# Minibinder changes against a bacterial acylphosphatase

The target is a bacterial acylphosphatase, and the starting design is a 70-residue minibinder. Every structure and binding outcome described here is computed, not measured.

Target sequence: MTVERRRIIVSGRVQGVGFRWFVRDVADELGLAGWVRNLPDGRTVEVLAEGPAAQLERLMEAVRRGPPGSYVAGCTETADPGSEPLSGFEITR

Starting design: MSTDEIVAYMADRLRERLGSAANPERIAFNAAVARQYLEQGLFAAGSPEARGEKIKEFVAVVVEDEIQNQ

The two are predicted to dock like this:
Amino acid sequence: MTVERRRIIVSGRVQGVGFRWFVRDVADELGLAGWVRNLPDGRTVEVLAEGPAAQLERLMEAVRRGPPGSYVAGCTETADPGSEPLSGFEITR
Amino acid sequence: MSTDEIVAYMADRLRERLGSAANPERIAFNAAVARQYLEQGLFAAGSPEARGEKIKEFVAVVVEDEIQNQ
């Protein structure tokens, strides 16, 4: 299967609601590698995810919906040709 | 852990990390969020030990978010 890497920018009420934990939990279940972090603006979460396209689409569906208590105002993704190796899925600063 | 135990655990961790800055309204909000995670099965795991670890990780992330957004 082809492995893809996507960068996802999520805006809204997405900090302070367990969003990073939620993303990591979904990504772990899907077998995706990457990371999730809060951006310093208080309203944006950034995700880098790598894996099969079908699993990345499932992650995107979960991110657009968001966990309880969140409100996703915007969710944009780009293909990321990426150069750094990724293993596992982490919550970073 | 039961819902009430999770809420108590989270409130204790928030008070410990924030001290006098701990805000009862924020603790109540975080409790409501945790209850919704439970209702939606978001802590489901293959063993009681794995479920407990998920809950502790969730609470740690929430506490750090509260500190960052002070």

The binder meets the target with helix 2, helix 3 and the loop between them. On helix 2, Tyr37 hydrogen-bonds to the backbone of the target's Val17 and Gly18 and lies against its Trp21, Pro67 and Pro68. The binder's Phe43, Lys54, Phe58 and Val61 also gather around Trp21. Charged side chains along helix 3 pair with the target's Arg20, Arg24 and Asp25.

Each trial changes the current lead, initially the starting design, and is compared with it.

## Helix 3 and the connecting loop

Trial 1. With R51F, the binder's predicted hold on the target tightens. Neither arginine nor phenylalanine at this helix 3 position keeps a steady contact with the target. Elsewhere, the binder's Tyr37 settles against the target's Gly18, and Lys54 loses a backbone hydrogen bond to Trp21. These shifts do not clearly explain the gain, which may arise within the binder. R51F is carried forward.

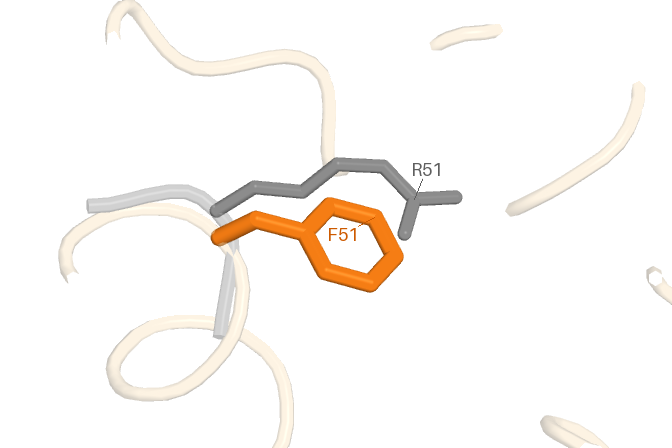
R51F, with no target residue near enough to draw; close-ups show the old side chain in gray, the new one in orange and target residues in blue. Throughout, dashed lines are the polar contacts of just the one model drawn; the text counts only contacts that most of the models share.

Trial 2. Once F43Y/F58W is made, the modelled interaction is severely undermined. Both rings, in the loop and helix 3 respectively, still touch the target's Trp21. The binder's Arg26 gains a hydrogen bond to the target's Gly16 backbone, while Asp65 loses its own and Tyr37 eases off Gly18. The added hydroxyl or the larger ring may fit poorly, but this trial cannot say which.

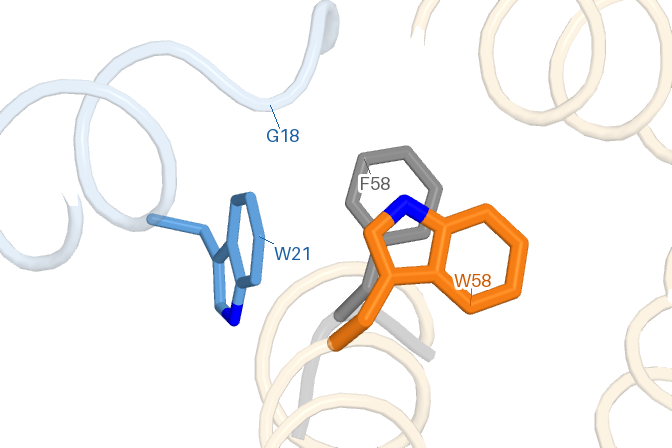
F58W beside the target's Gly18 and Trp21.

## Helix 2 and the loop by the target's prolines

Trial 3. Q36G is evaluated for binding, and the computed call is neutral. Glutamine on helix 2 rests against the target's Pro68, which glycine only grazes. Meanwhile, the binder's Val33 reaches the target's Val17 and Tyr37 reaches Phe22, perhaps compensating. The current lead stays.

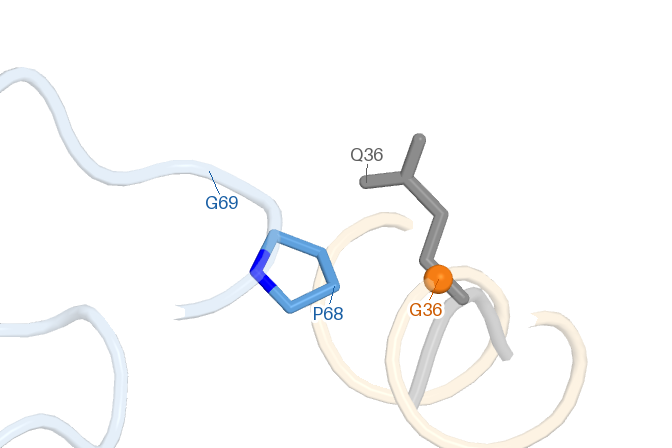
Q36G near the target's Pro68 and Gly69.

Trial 4. My expectation from the prediction is that Y37W/V61W greatly weakens binding. The variant has no reliable placement on the target, so its contacts cannot be read. Tyr37 had fitted between the target's backbone and prolines, and Val61, on helix 3, against Arg20 and Trp21. Tryptophan may be too bulky at either position.

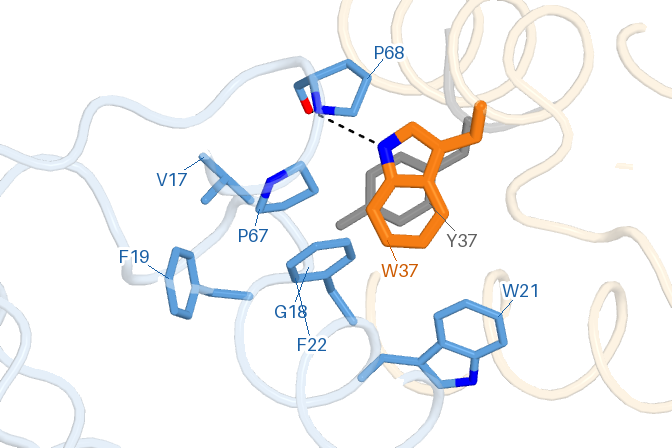
Y37W among the target's Val17, Gly18, Trp21, Pro67 and Pro68.

Trial 5. With L42I, the predicted hold is essentially unchanged. This loop residue keeps the target's Pro68 and trades Phe22 for Trp21. An equally sized hydrophobic side chain seems to serve about as well, and the change is not kept.

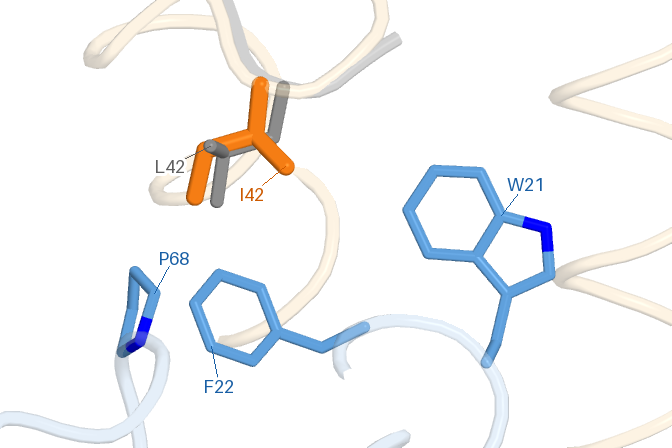
L42I beside the target's Trp21, Phe22 and Pro68.

Trial 6. Once Y37M is made, the computed interaction is far weaker. Methionine still touches the target's Trp21 and Pro68, but gives up the packing on Gly18 and Pro67 and the hydrogen bonds to the Val17 and Gly18 backbone. The binder's Asp65 also loses its bond to Gly16. A flexible, nonpolar chain apparently cannot replace a rigid ring tipped with a hydroxyl.

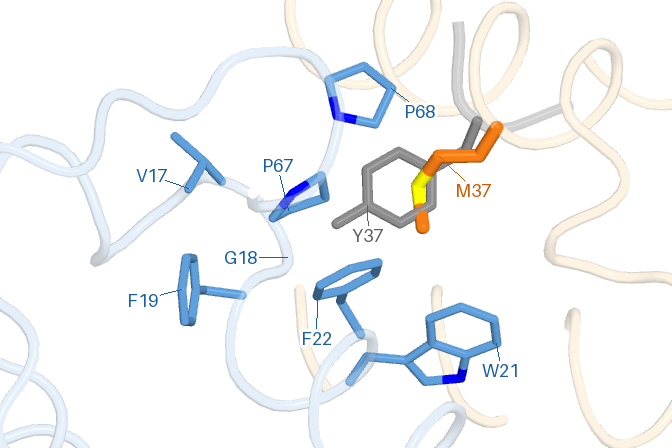
Y37M among the target's Val17, Gly18, Trp21, Pro67 and Pro68.

## Helix 3 along the target's Trp21

Trial 7. For K54F/F58L, the predicted effect on binding is strongly unfavorable. No dependable bound arrangement emerges. Both original residues lean on the target's Trp21, and Lys54 also forms a salt bridge with Asp25. The pair removes that charge and shrinks the side chain at 58, and either could be responsible.

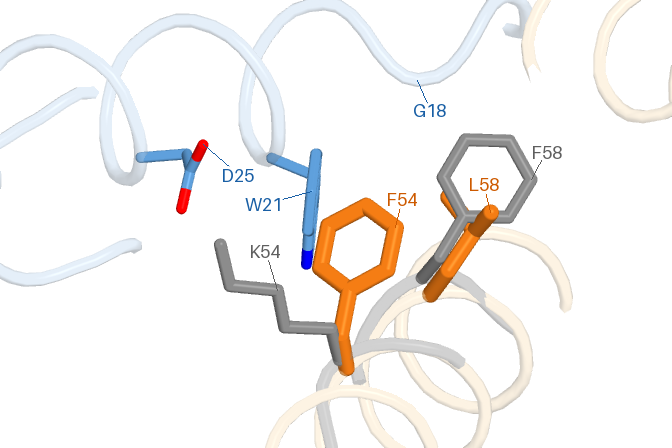
K54F/F58L laid onto the earlier design's pose, with the target's Gly18, Trp21 and Asp25.

Trial 8. The model suggests that E57R/E64I weakens binding sharply. The binder's Glu57 pairs with the target's Arg24, whereas arginine, though it packs against Trp21 and Arg24, brings like charges together. Glu64 bridges to the target's Arg20 and Arg93, whereas isoleucine only brushes Arg20. Both changes strip negative charge from opposite arginines, a plausible cause, though their shares are unknown.

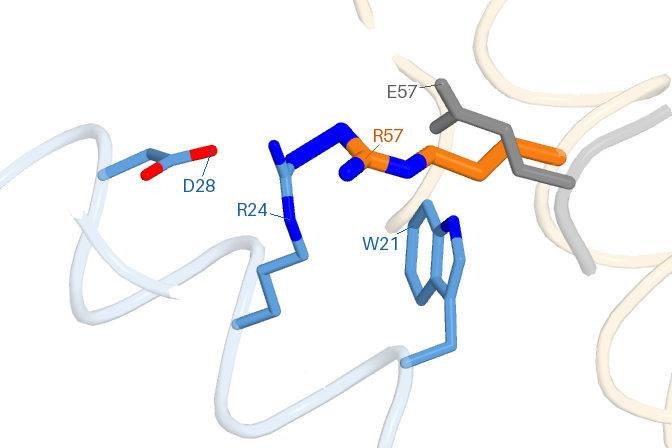
E57R near the target's Trp21, Arg24 and Asp28.

Trial 9. With F58L alone, the predicted hold loosens greatly. Leucine still meets the target's Trp21, but the binder's Tyr37 no longer packs against Gly18, and a regained backbone hydrogen bond from Lys54 to Trp21 does not make up the loss. A broad aromatic face may be needed to fill this space. This change could by itself account for trial 7.

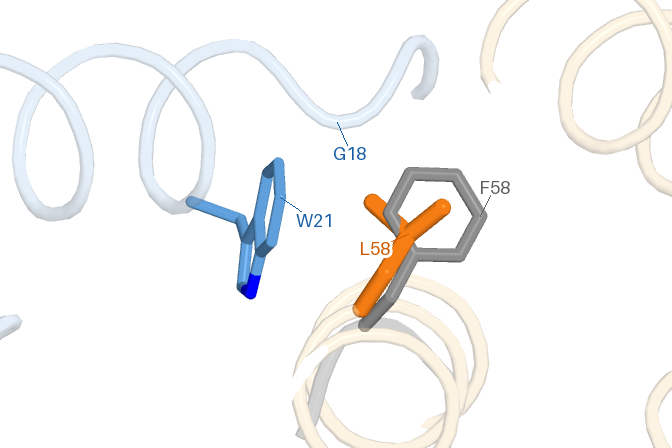
F58L beside the target's Gly18 and Trp21.

## Around the target's Gly16 to Gly18 loop

Trial 10. Once R26M/Y37P is made, the modelled interaction is badly undermined. On helix 2, Arg26 only skims the target's Gly16, and methionine makes no lasting contact. Proline at 37 retains just Pro68, loses the backbone hydrogen bonds and may distort the helix. The binder's Phe29 also leaves the target's Val17, which Val33 now touches. Given trial 6, losing tyrosine is the likelier cause.

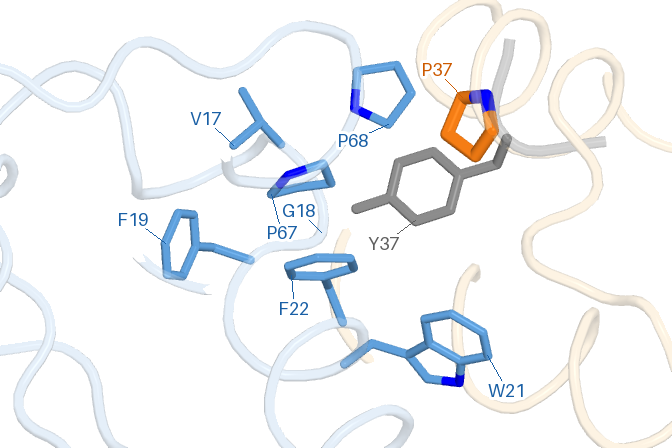
Y37P among the target's Val17, Gly18, Trp21, Pro67 and Pro68.

Trial 11. The computed verdict on Y37F/K54L is strongly unfavorable. Phenylalanine keeps the tyrosine's packing but cannot hydrogen-bond to the target's Val17 and Gly18. Leucine keeps the contact with Trp21 but cannot pair with Asp25. Packing alone therefore seems insufficient, although the two polar losses cannot be separated.

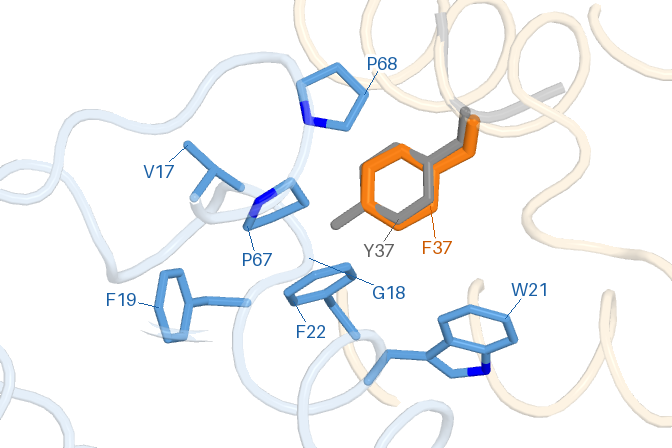
Y37F among the target's Val17, Gly18, Trp21, Pro67 and Pro68.

Trial 12. From the prediction, my guess is that V61M weakens binding. Methionine adds the target's Gly18 to valine's contacts with Arg20 and Trp21. One helical turn away, however, the binder's Asp65 loses its hydrogen bonds to Gly16 and Asn38. The longer side chain may wedge this end of helix 3 off the target.

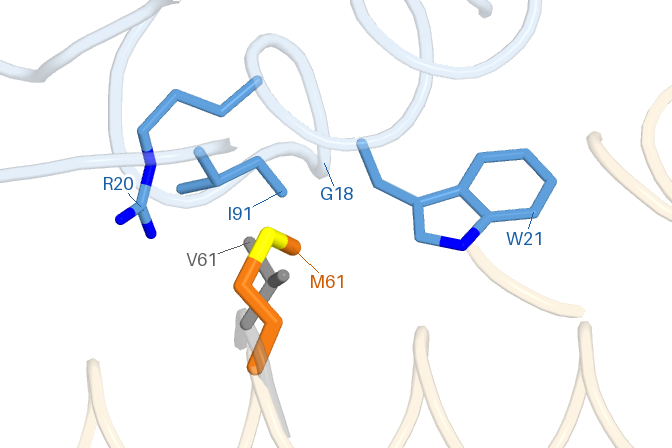
V61M among the target's Gly18, Arg20, Trp21 and Ile91.

## The edges of the interface

Trial 13. With Q36G/E64D, the predicted hold tightens. Glycine again nearly loses touch with the target's Pro68, while the binder's Val33 meets Val17. Aspartate keeps the salt bridges to the target's Arg20 and Arg93, though not glutamate's packing on Arg93. Since Q36G alone was neutral, the gain points to E64D or to the combination; a shorter acid may form the same bridges with less loss of mobility. Both changes join R51F in the current lead.

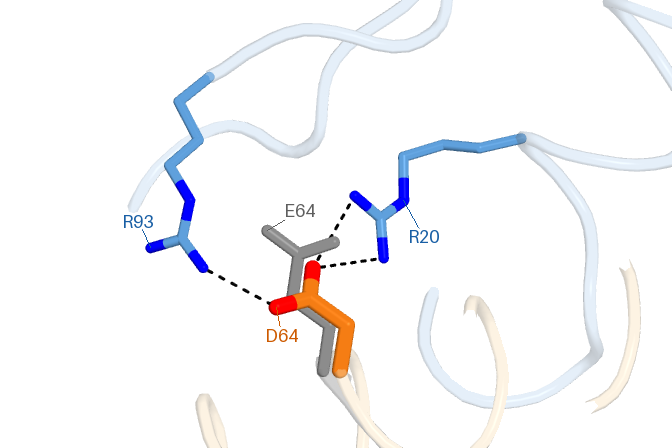
E64D beside the target's Arg20 and Arg93.

Trial 14. Once L42V/Q68N is made, the computed interaction is much weaker. Valine in the loop keeps the target's Phe22 and Pro68 and adds Trp21. Near the end of helix 3, asparagine loses glutamine's hydrogen bond to the target's Asn38 and only grazes Arg93. Both side chains are shorter, but the contacts do not settle which matters.

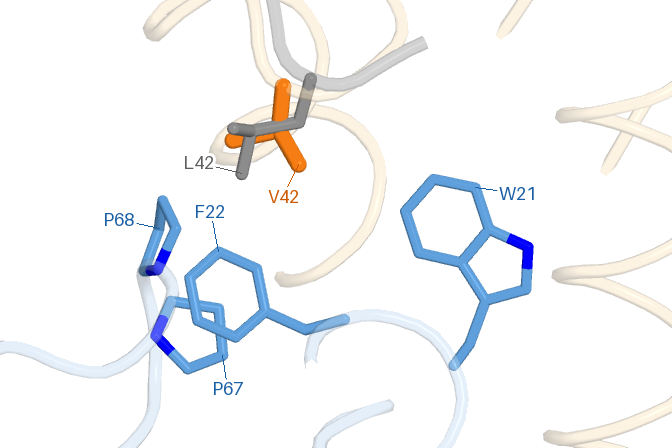
L42V beside the target's Trp21, Phe22, Pro67 and Pro68.

Trial 15. Q68M receives a neutral call for predicted binding. Methionine also gives up the hydrogen bond to the target's Asn38, but lies against Arg93. That bond thus looks replaceable, and its loss alone may not explain trial 14. The current lead stays.

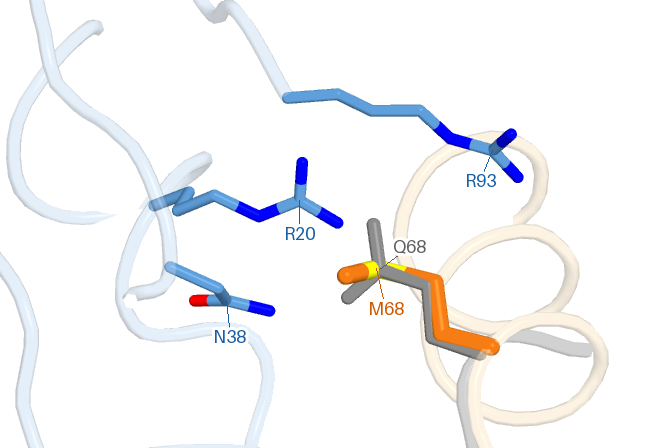
Q68M near the target's Arg20, Asn38 and Arg93.

## Charges and rings around the target's Trp21

Trial 16. I expect from the model that K54R/E57D leaves binding about the same. Arginine preserves lysine's contact with the target's Trp21 and its salt bridge to Asp25. Aspartate preserves the bridge to Arg24 and adds a hydrogen bond to Trp21. Charge seems to matter more than exact length here, and the pair is not kept.

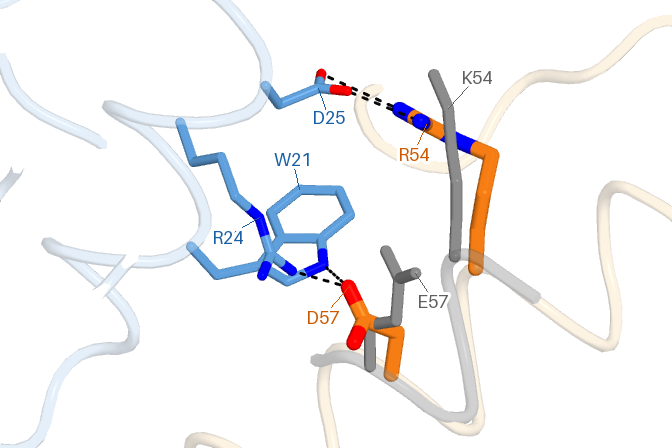
K54R/E57D facing the target's Trp21, Arg24 and Asp25.

Trial 17. With Y37M/Q40V, the predicted hold loosens sharply. Methionine retains much of the tyrosine's packing but loses the target's Phe22 and the hydrogen bonds to Val17 and Gly18. Valine, on helix 2, scarcely reaches Pro68, where glutamine rested. The result echoes trial 6, so Q40V need not be to blame.

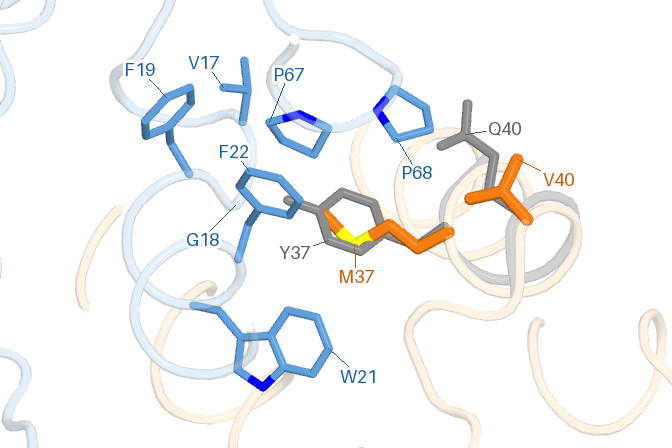
Y37M/Q40V with the target's Val17, Gly18, Trp21, Phe22, Pro67 and Pro68.

Trial 18. Once F58W/D64E is made, the modelled interaction stays about level with the current lead. Tryptophan touches the target's Gly18 as well as Trp21, while glutamate keeps the bridge to Arg20 but loses Arg93. The effects may offset each other. Tryptophan is tolerated at 58 here, which casts suspicion on F43Y in trial 2, although the backgrounds differ. Neither change is kept.

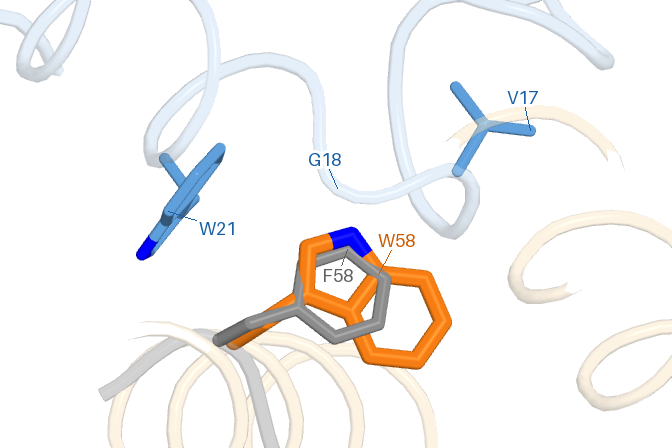
F58W beside the target's Val17, Gly18 and Trp21.

## What the target wants from a binder

The best design comes from trial 13 and carries Q36G/R51F/E64D. It is predicted to bind far better than the starting design, with a confidently modelled interface.

Final design: MSTDEIVAYMADRLRERLGSAANPERIAFNAAVARGYLEQGLFAAGSPEAFGEKIKEFVAVVVDDEIQNQ

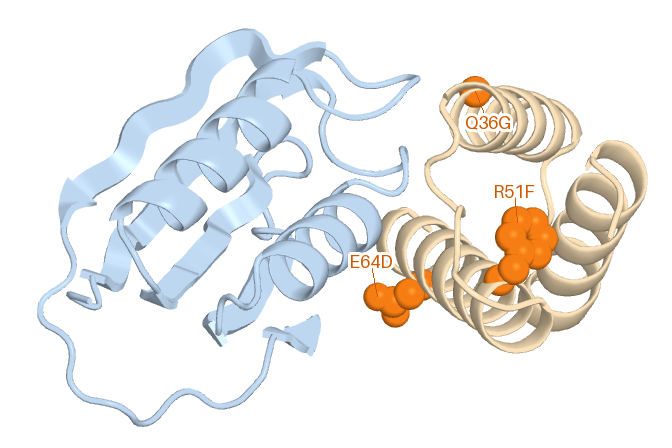
The final complex, with the target in pale blue, the binder in pale orange and the side chains that differ from the start as orange spheres.

The predictions favor tyrosine at binder position 37, its ring against the target's Trp21 and prolines and its hydroxyl reaching the Val17 and Gly18 backbone. Every variant lacking it fares far worse, though only methionine is tried alone. Around Trp21, they favor an aromatic ring at 58, a compact valine at 61 and, less certainly, phenylalanine at 43. Leucine or isoleucine suits 42.

Along helix 3, they favor complementary charges: a base at 54 for the target's Asp25, an acid at 57 for Arg24, and an acid at 64, tentatively aspartate, for Arg20 and Arg93. The binder's Asp65 is never changed, but several weaker variants lose its bond to the target's Gly16. Positions 36 and 68 allow some latitude, and phenylalanine is preferred to arginine at 51 despite making no steady contact.

On these predictions, the things to avoid are replacing Tyr37, shrinking the ring at 58, adding bulk at 61, and removing or reversing the charges that face the target's arginines.